Mutating a minibinder against an LprI-like domain protein

The target is the lysozyme inhibitor LprI-like N-terminal domain-containing protein from Oscillatoriales.

Target sequence: MFNKLTVISLGLILAAFGTSSLTFNSFAAPVTQISQTIECREDGSMIEMKKCAQDKYSKIDRQLNQTYQTLMAKLDDNQRKQRLISAQRSWIQFRDKSCSYEASEALGGSLEGLLLTNCLTRVTDQRTSELKEYVSRLNER

Starting minibinder, 84 residues: SARNRAIRQGLFRGYMRFLRALARLSKTSPITEEMIEAFEEKGRRQIEEARGRLTPGNVQFAYELLDDRVATMRRVAERQRAAA

In silico complex, binder last:
Amino acid sequence: MFNKLTVISLGLILAAFGTSSLTFNSFAAPVTQISQTIECREDGSMIEMKKCAQDKYSKIDRQLNQTYQTLMAKLDDNQRKQRLISAQRSWIQFRDKSCSYEASEALGGSLEGLLLTNCLTRVTDQRTSELKEYVSRLNER
Amino acid sequence: SARNRAIRQGLFRGYMRFLRALARLSKTSPITEEMIEAFEEKGRRQIEEARGRLTPGNVQFAYELLDDRVATMRRVAERQRAAA
Repeated sequence: MFNKLTVISLGLILAAFGTSSLTFNSFAAPVTQISQTIECREDGSMIEMKKCAQDKYSKIDRQLNQTYQTLMAKLDDNQRKQRLISAQRSWIQFRDKSCSYEASEALGGSLEGLLLTNCLTRVTDQRTSELKEYVSRLNER
Repeated sequence: SARNRAIRQGLFRGYMRFLRALARLSKTSPITEEMIEAFEEKGRRQIEEARGRLTPGNVQFAYELLDDRVATMRRVAERQRAAA
């Protein structure tokens, strides 16, 4: 009798693990990597300014991932979890295509990567705010 | 400093305005070598006139932007000639 309750508890732990295992920037768009030895300097050379943009995107992407994991962990219904997963997948495709179009304003110039990274940061910050609102609504219960 | 960051942002906004203007112009007019050379010469003069009011980093950034705009004008001109 008590062994069946232990098995049920282990099953719940495994389910929670599956929702939090994506720590490899699963949502992050592919952007040009800048050497870690280059300092972010907003008033420096072009490469130092691009480093600032990359660092900012990395921070915003981590905030999105953390907020998404919090929201997933708070959902208690599989159908709601699947709806969130589906919405996030669609958002990733929109983000990538929308920011690719915006970056094309550089006409193939050397700042195309900067325009792309800035767009990704803006759109990702907006999505994080939406997810934080969803978390807030769950906490009101 | 706040003044140097504001100058940097102004340079970037001007760069973006240039790219949008070039995209519009290239739809209706050929980009000629004379236009490119005049733009480059004017840009160099403007940077040198401003040098005493800029940090070395802002001077370098201004030249980086000028070189990129000139290279972009040349790519557009080449694409126009290839399509003719």

All structures and binding effects here are computed predictions that only experiments could confirm.

Q: Round 1 is Y15Q+D68F. Binder Tyr15, on helix 1, rests against target Leu111, while binder Asp68, on helix 3, touches target Gly109 and hydrogen-bonds to Ser110. Were the binder to carry both mutations, how would it fare relative to the start?

A: Likely far worse. No reliable binding arrangement emerges. Trading away an aromatic contact and putting a bulky ring where a carboxylate met a polar loop could both hurt, but their effects cannot be separated.

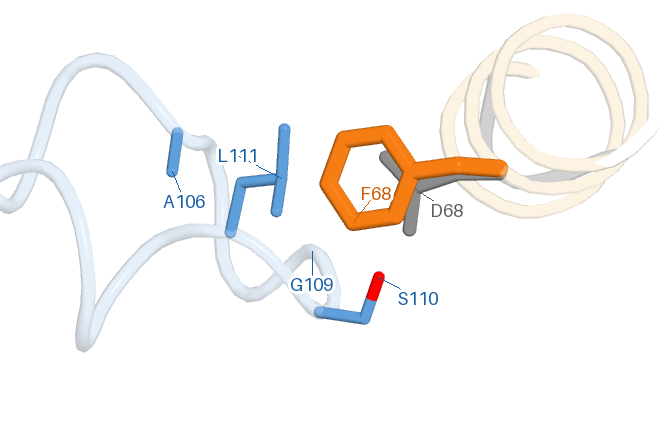
D68F overlaid on the earlier pose, with the old side chain gray, the new one orange, and target Ala106, Gly109, Ser110 and Leu111 blue. Each close-up shows one of several predicted models, with close polar atoms joined by dashes; some don't hold up in repeat predictions, and the text doesn't count them.

Q: Binder Glu64, on helix 3, lies against target Met46 and hydrogen-bonds to its backbone. Which direction does affinity move with E64K in round 2?

A: Downward, by prediction, and the binder's placement becomes uncertain. Glutamate can accept a hydrogen bond from a backbone NH, whereas lysine's charged tip can only donate, which may explain the loss.

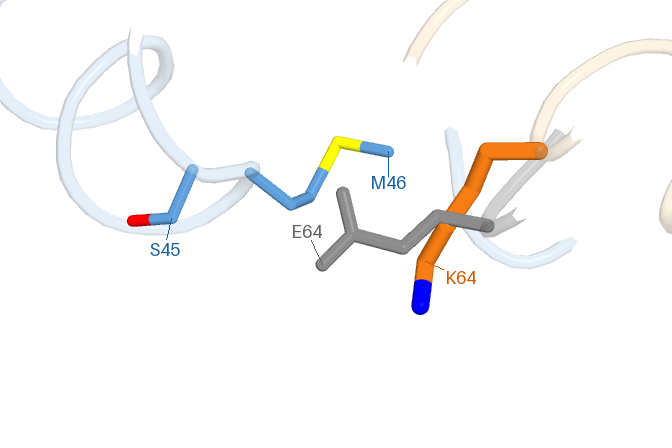
E64K beside target Ser45 and Met46.

Q: Round 3 changes both binder acids, Glu64 at target Met46 and Asp68 at target Gly109 and Ser110. Is E64V+D68S a gain-of-affinity change?

A: No, predicted affinity falls sharply. The new contacts cannot be assigned, but valine's side chain cannot hydrogen-bond and serine reaches less far than aspartate, so helix 3 plausibly loses two polar attachments at once.

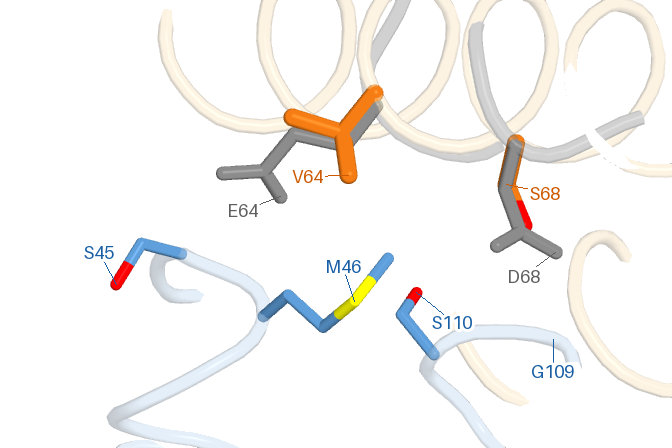
E64V+D68S overlaid on the earlier pose, with target Ser45, Met46, Gly109 and Ser110.

Q: Binder Arg8, on helix 1, touches target loop residue Asp43 and hydrogen-bonds to the backbone there and at Gly44. Does R8V, in round 4, sacrifice binding strength?

A: Yes, computed strength is sacrificed, and no dependable pose is found. Valine cannot replace those hydrogen bonds, and in this otherwise unchanged binder nothing appears to compensate.

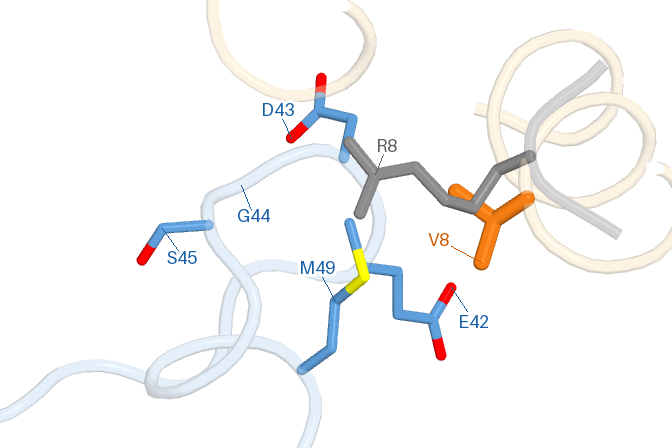
R8V with target Glu42, Asp43, Gly44 and Met49.

Q: Binder Met16, on helix 1, meets Leu115 on a target helix. How would a binder carrying M16T fare in round 5?

A: Likely worse than the starting design. Where threonine would sit is unclear. Being short, polar and branched next to the backbone, it may suit both the helix and this contact less well.

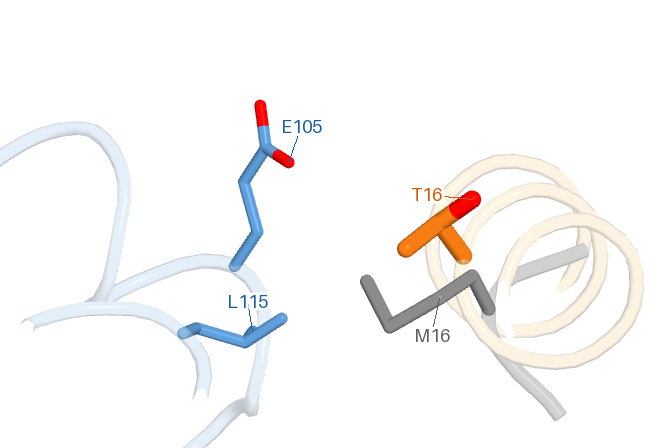
M16T with target Glu105 and Leu115.

Q: About one turn along, binder Leu19 sits against target Ala106. Which way does affinity move with L19F in round 6?

A: Predicted affinity moves down, so the start remains the best design so far. No trustworthy contacts are available, though a rigid ring may be awkward to fit where the target helix gives way to a loop.

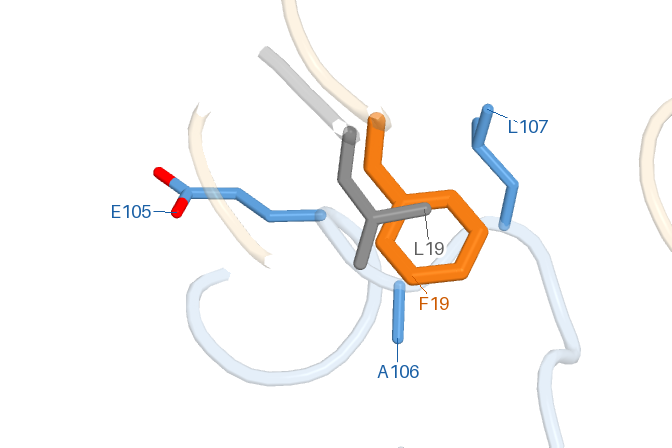
L19F with target Glu105, Ala106 and Leu107.

Q: Round 7 replaces binder Met16, which touches target Leu115, together with binder Leu19, which touches target Ala106. Does M16L+L19R bring a gain in affinity?

A: Yes, predicted affinity improves, and both mutations are carried forward. The binder shifts, bringing Leu16 against target Glu105. Binder Arg19 keeps the contact with target Ala106 and hydrogen-bonds to the backbone of Glu105 and Leu107, while binder Thr72 leaves target Leu107. Arginine's flexible stem and hydrogen-donating tip probably suit these backbone carbonyls, although neither mutation is tested alone.

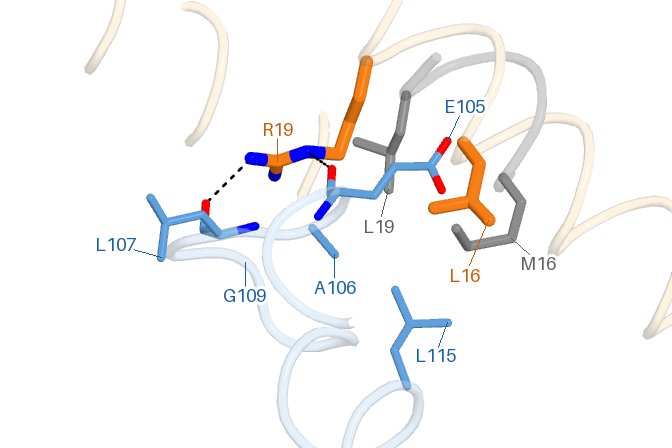
M16L+L19R with target Glu105, Ala106, Leu107 and Leu115.

Q: In the best design so far, Arg8 hydrogen-bonds to the backbone of target Glu42, Asp43 and Gly44. Binder Phe12, also on helix 1, covers target Leu111, Leu114 and Leu115. Does R8A+F12V, in round 8, sacrifice binding strength?

A: No, modelled strength improves, and both mutations stay. The pose shifts again: binder Ala8 only grazes target Glu42 and Met49, and binder Val12 retains just Leu111. Binder Arg5 gains a salt bridge to target Glu42, while binder Arg19 loses its bond to target Glu105. Smaller side chains may let helix 1 settle differently. Since R8V alone is unfavorable in the starting design, the gain could depend on alanine itself, on Val12 or on the round 7 mutations.

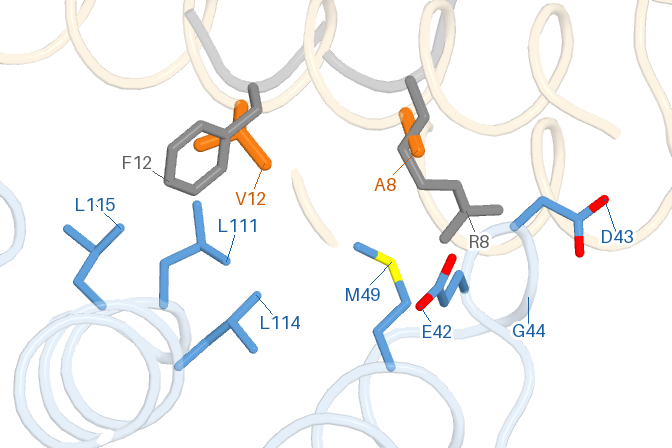
R8A+F12V with target Glu42, Asp43, Gly44, Leu111, Leu114 and Leu115.

Q: Binder Asn4, near the beginning of helix 1, touches target Asp43. Were the binder to carry N4S in round 9, how would it compare with the best design so far?

A: Likely better, and N4S is kept. Ser4 preserves the contact and adds a hydrogen bond to target Asp43, which binder Arg5 now touches too. The short hydroxyl side chain seems better placed than the amide to pair with this acidic residue.

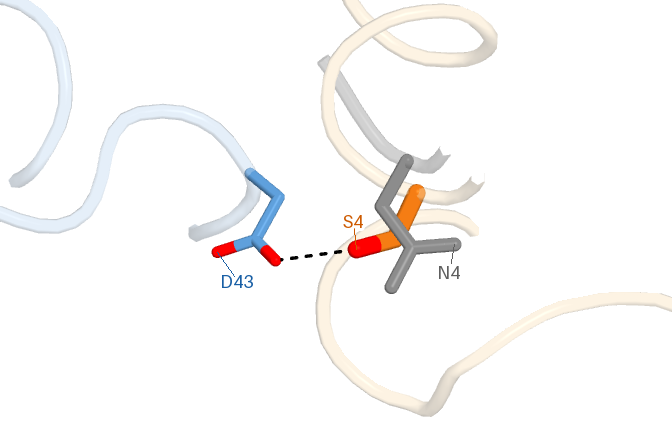
N4S beside target Asp43.

Q: Binder Arg19 now touches target Ala106 and bonds to the Leu107 backbone, while binder Asp68 rests on target Gly109. Where does affinity go with R19L+D68N in round 10?

A: Steeply downward, by prediction, with no clear bound pose. Returning to leucine removes the side chain's ability to bond to the loop, consistent with round 7, but neutralizing Asp68 may also contribute.

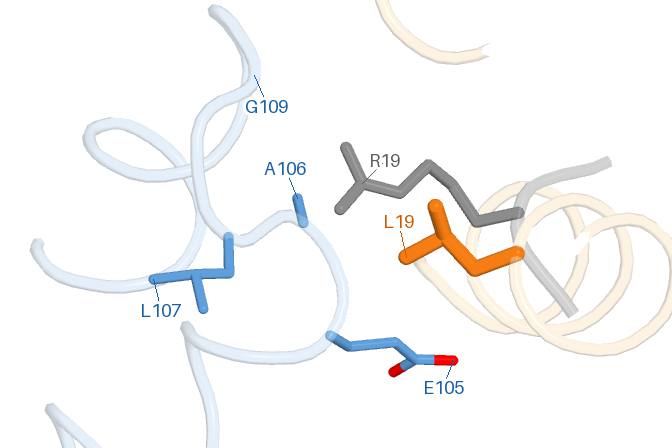
R19L overlaid on the earlier pose, with target Glu105, Ala106, Leu107 and Gly109.

Q: Binder Leu16 lies against target Glu105, and binder Arg75, on helix 3, hydrogen-bonds to the backbone of target Gly108. Is round 11's L16F+R75K a gain-of-affinity pair?

A: No, it greatly reduces predicted affinity and leaves the binding geometry unresolved. The ring may crowd the interface, and lysine may lack arginine's reach to the loop. This round alone cannot apportion the loss.

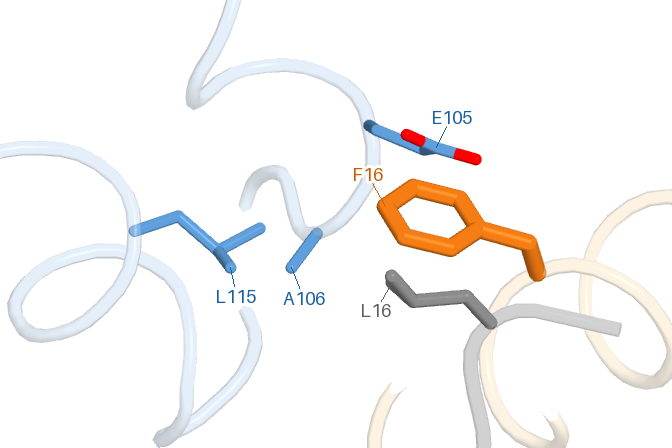
L16F overlaid on the earlier pose, with target Glu105, Ala106 and Leu115.

Q: Binder Gly43, on helix 2, has no consistent target contact, whereas binder Phe61, on helix 3, nestles against target Met46, Met49 and Leu111. Does G43M+F61L cost binding strength in round 12?

A: Yes, a great deal of predicted strength is lost, and the binder cannot be placed reliably. Leucine may be too small to span those three hydrophobic residues. Methionine at binder position 43 could also disturb the packing of the binder's own helices.

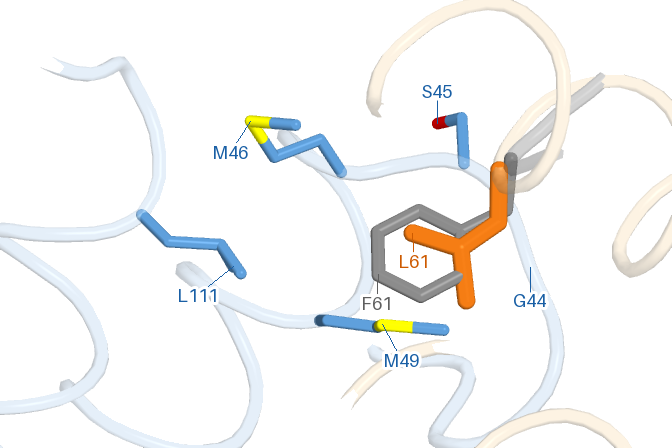
F61L overlaid on the earlier pose, with target Met46, Met49 and Leu111.

Q: Binder Ser4 hydrogen-bonds to target Asp43, while binder Asp67, on helix 3, makes no lasting target contact. How would S4N+D67E fare in round 13?

A: Likely worse than the best design so far. Asn4 touches target Asp43 without the hydrogen bond, and Glu67 finds no steady partner. Binder Arg5 loses target Asp43, although binder Ala8 gains target Met49. This undoes the contacts won in round 9, suggesting position 4 as the cause without excluding an effect of D67E.

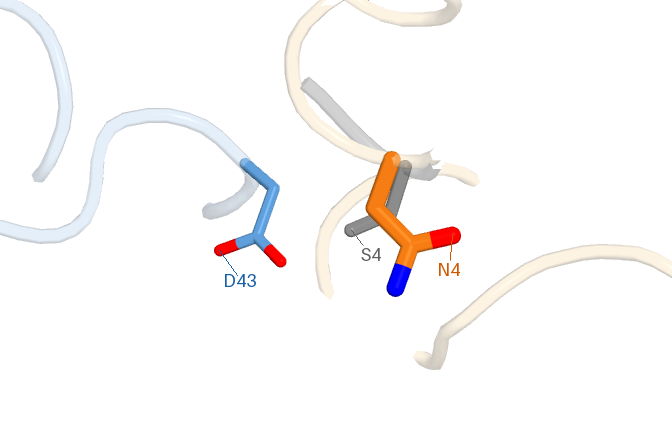
S4N beside target Asp43.

Q: Binder Leu65, on helix 3, presses against target Leu111. Which direction does affinity take with L65M in round 14?

A: It is expected to fall. Met65 contacts target Met46 instead, the pose shifts, and binder Phe61 also parts from target Leu111. Poorer coverage of that leucine probably outweighs the new contact.

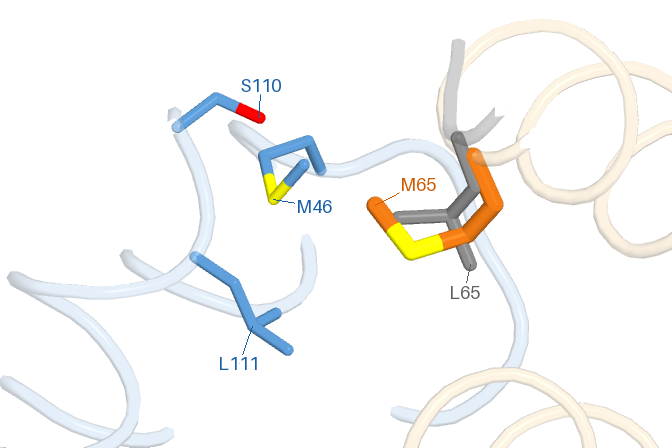
L65M with target Met46, Ser110 and Leu111.

Q: Binder Gly57, on helix 3, just brushes target Asp43 and Gly44. Is G57S, in round 15, a gain-of-affinity substitution?

A: No, computed affinity drops steeply. There is no dependable pose, and glycine's faint contacts do not explain so large a loss. Possibly the target loop passes too close to leave room for a side chain.

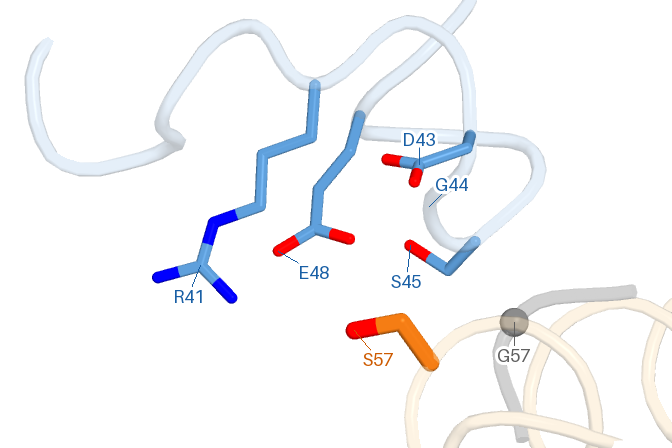
G57S with target Arg41, Asp43, Gly44, Ser45 and Glu48.

Q: Round 16 changes only binder Leu16, which rests on target Glu105. Does L16F by itself sacrifice binding strength?

A: Yes, the predicted sacrifice is large, and the bound arrangement is uncertain. L16F could therefore account for round 11, leaving the effect of R75K unknown. Together with M16T, this suggests that position 16 prefers a medium-sized, nonaromatic hydrophobic side chain.

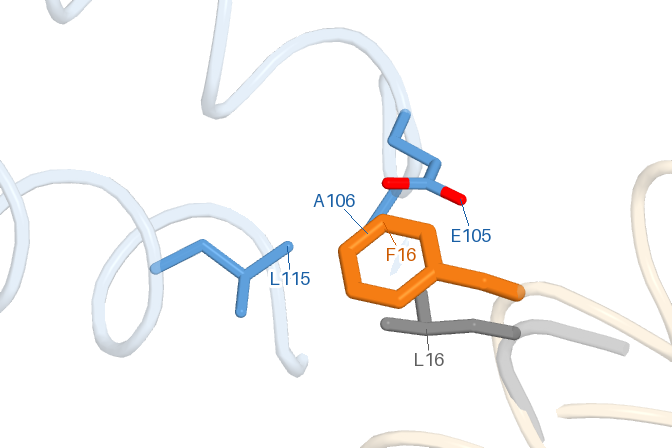
L16F laid onto the earlier pose, near target Glu105, Ala106 and Leu115.

Q: Binder Ser4 bonds to target Asp43, and binder Arg19 touches target Ala106 and bonds to the Leu107 backbone. Were the binder to carry S4N+R19S in round 17, how would it fare?

A: Likely far worse than the best design so far. Around Asn4, the contact changes of round 13 recur. Binder Ser19 bonds to the backbone of target Glu105 and touches Leu107, and binder Tyr15 gains packing and a backbone hydrogen bond at target Ala106. However, binder Arg20 loses its salt bridge to target Glu105. The new contacts apparently fail to repay those lost. The steeper fall than in round 13 hints that R19S contributes.

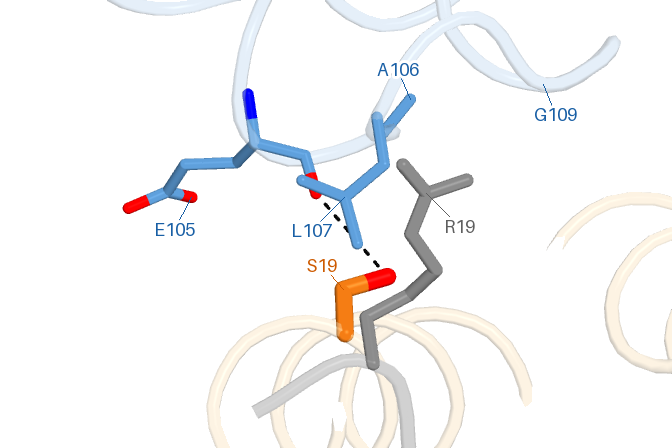
R19S with target Glu105, Ala106, Leu107 and Gly109.

The best design overall comes from round 9. It carries N4S+R8A+F12V+M16L+L19R and is predicted to bind far better than the start, with a confidently modelled interface.

Final sequence: SARSRAIAQGLVRGYLRFRRALARLSKTSPITEEMIEAFEEKGRRQIEEARGRLTPGNVQFAYELLDDRVATMRRVAERQRAAA

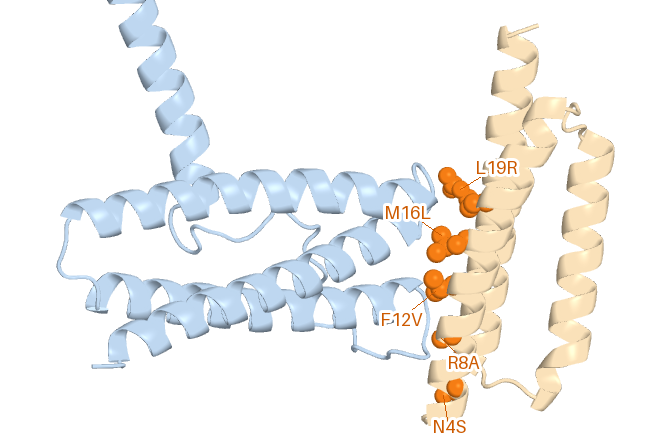
The final complex, with the target pale blue, the binder pale orange and side chains that differ from the start as orange spheres.

The predictions favor a hydrophobic center flanked by polar contacts to two target loops. Binder Val12, Tyr15, Phe61 and Leu65 gather around target Leu111, with the Phe61 ring also reaching target Met46 and Met49. At the acidic loop, they favor a small hydroxyl at binder position 4 for target Asp43 and a positive charge at position 5 for target Glu42, with Ala8 and Val12 supported only as a pair. Nearby, binder Gln60 touches target Ser45, and the acidic binder Glu64 bonds to the backbone of target Met46.

At the other loop, the favored design offers long hydrogen-bond donors, Arg19 and Arg75, to the backbone of target Leu107 and Gly108. Binder Asp68 sits against target Gly109, while binder Leu16 and Arg20 meet target Glu105 through packing and charge. On the binder, the predictions argue against phenylalanine at 16 or 19, threonine at 16, valine alone at 8, charge reversal at 64, methionine at 65, and even a side chain as small as serine in place of Gly57.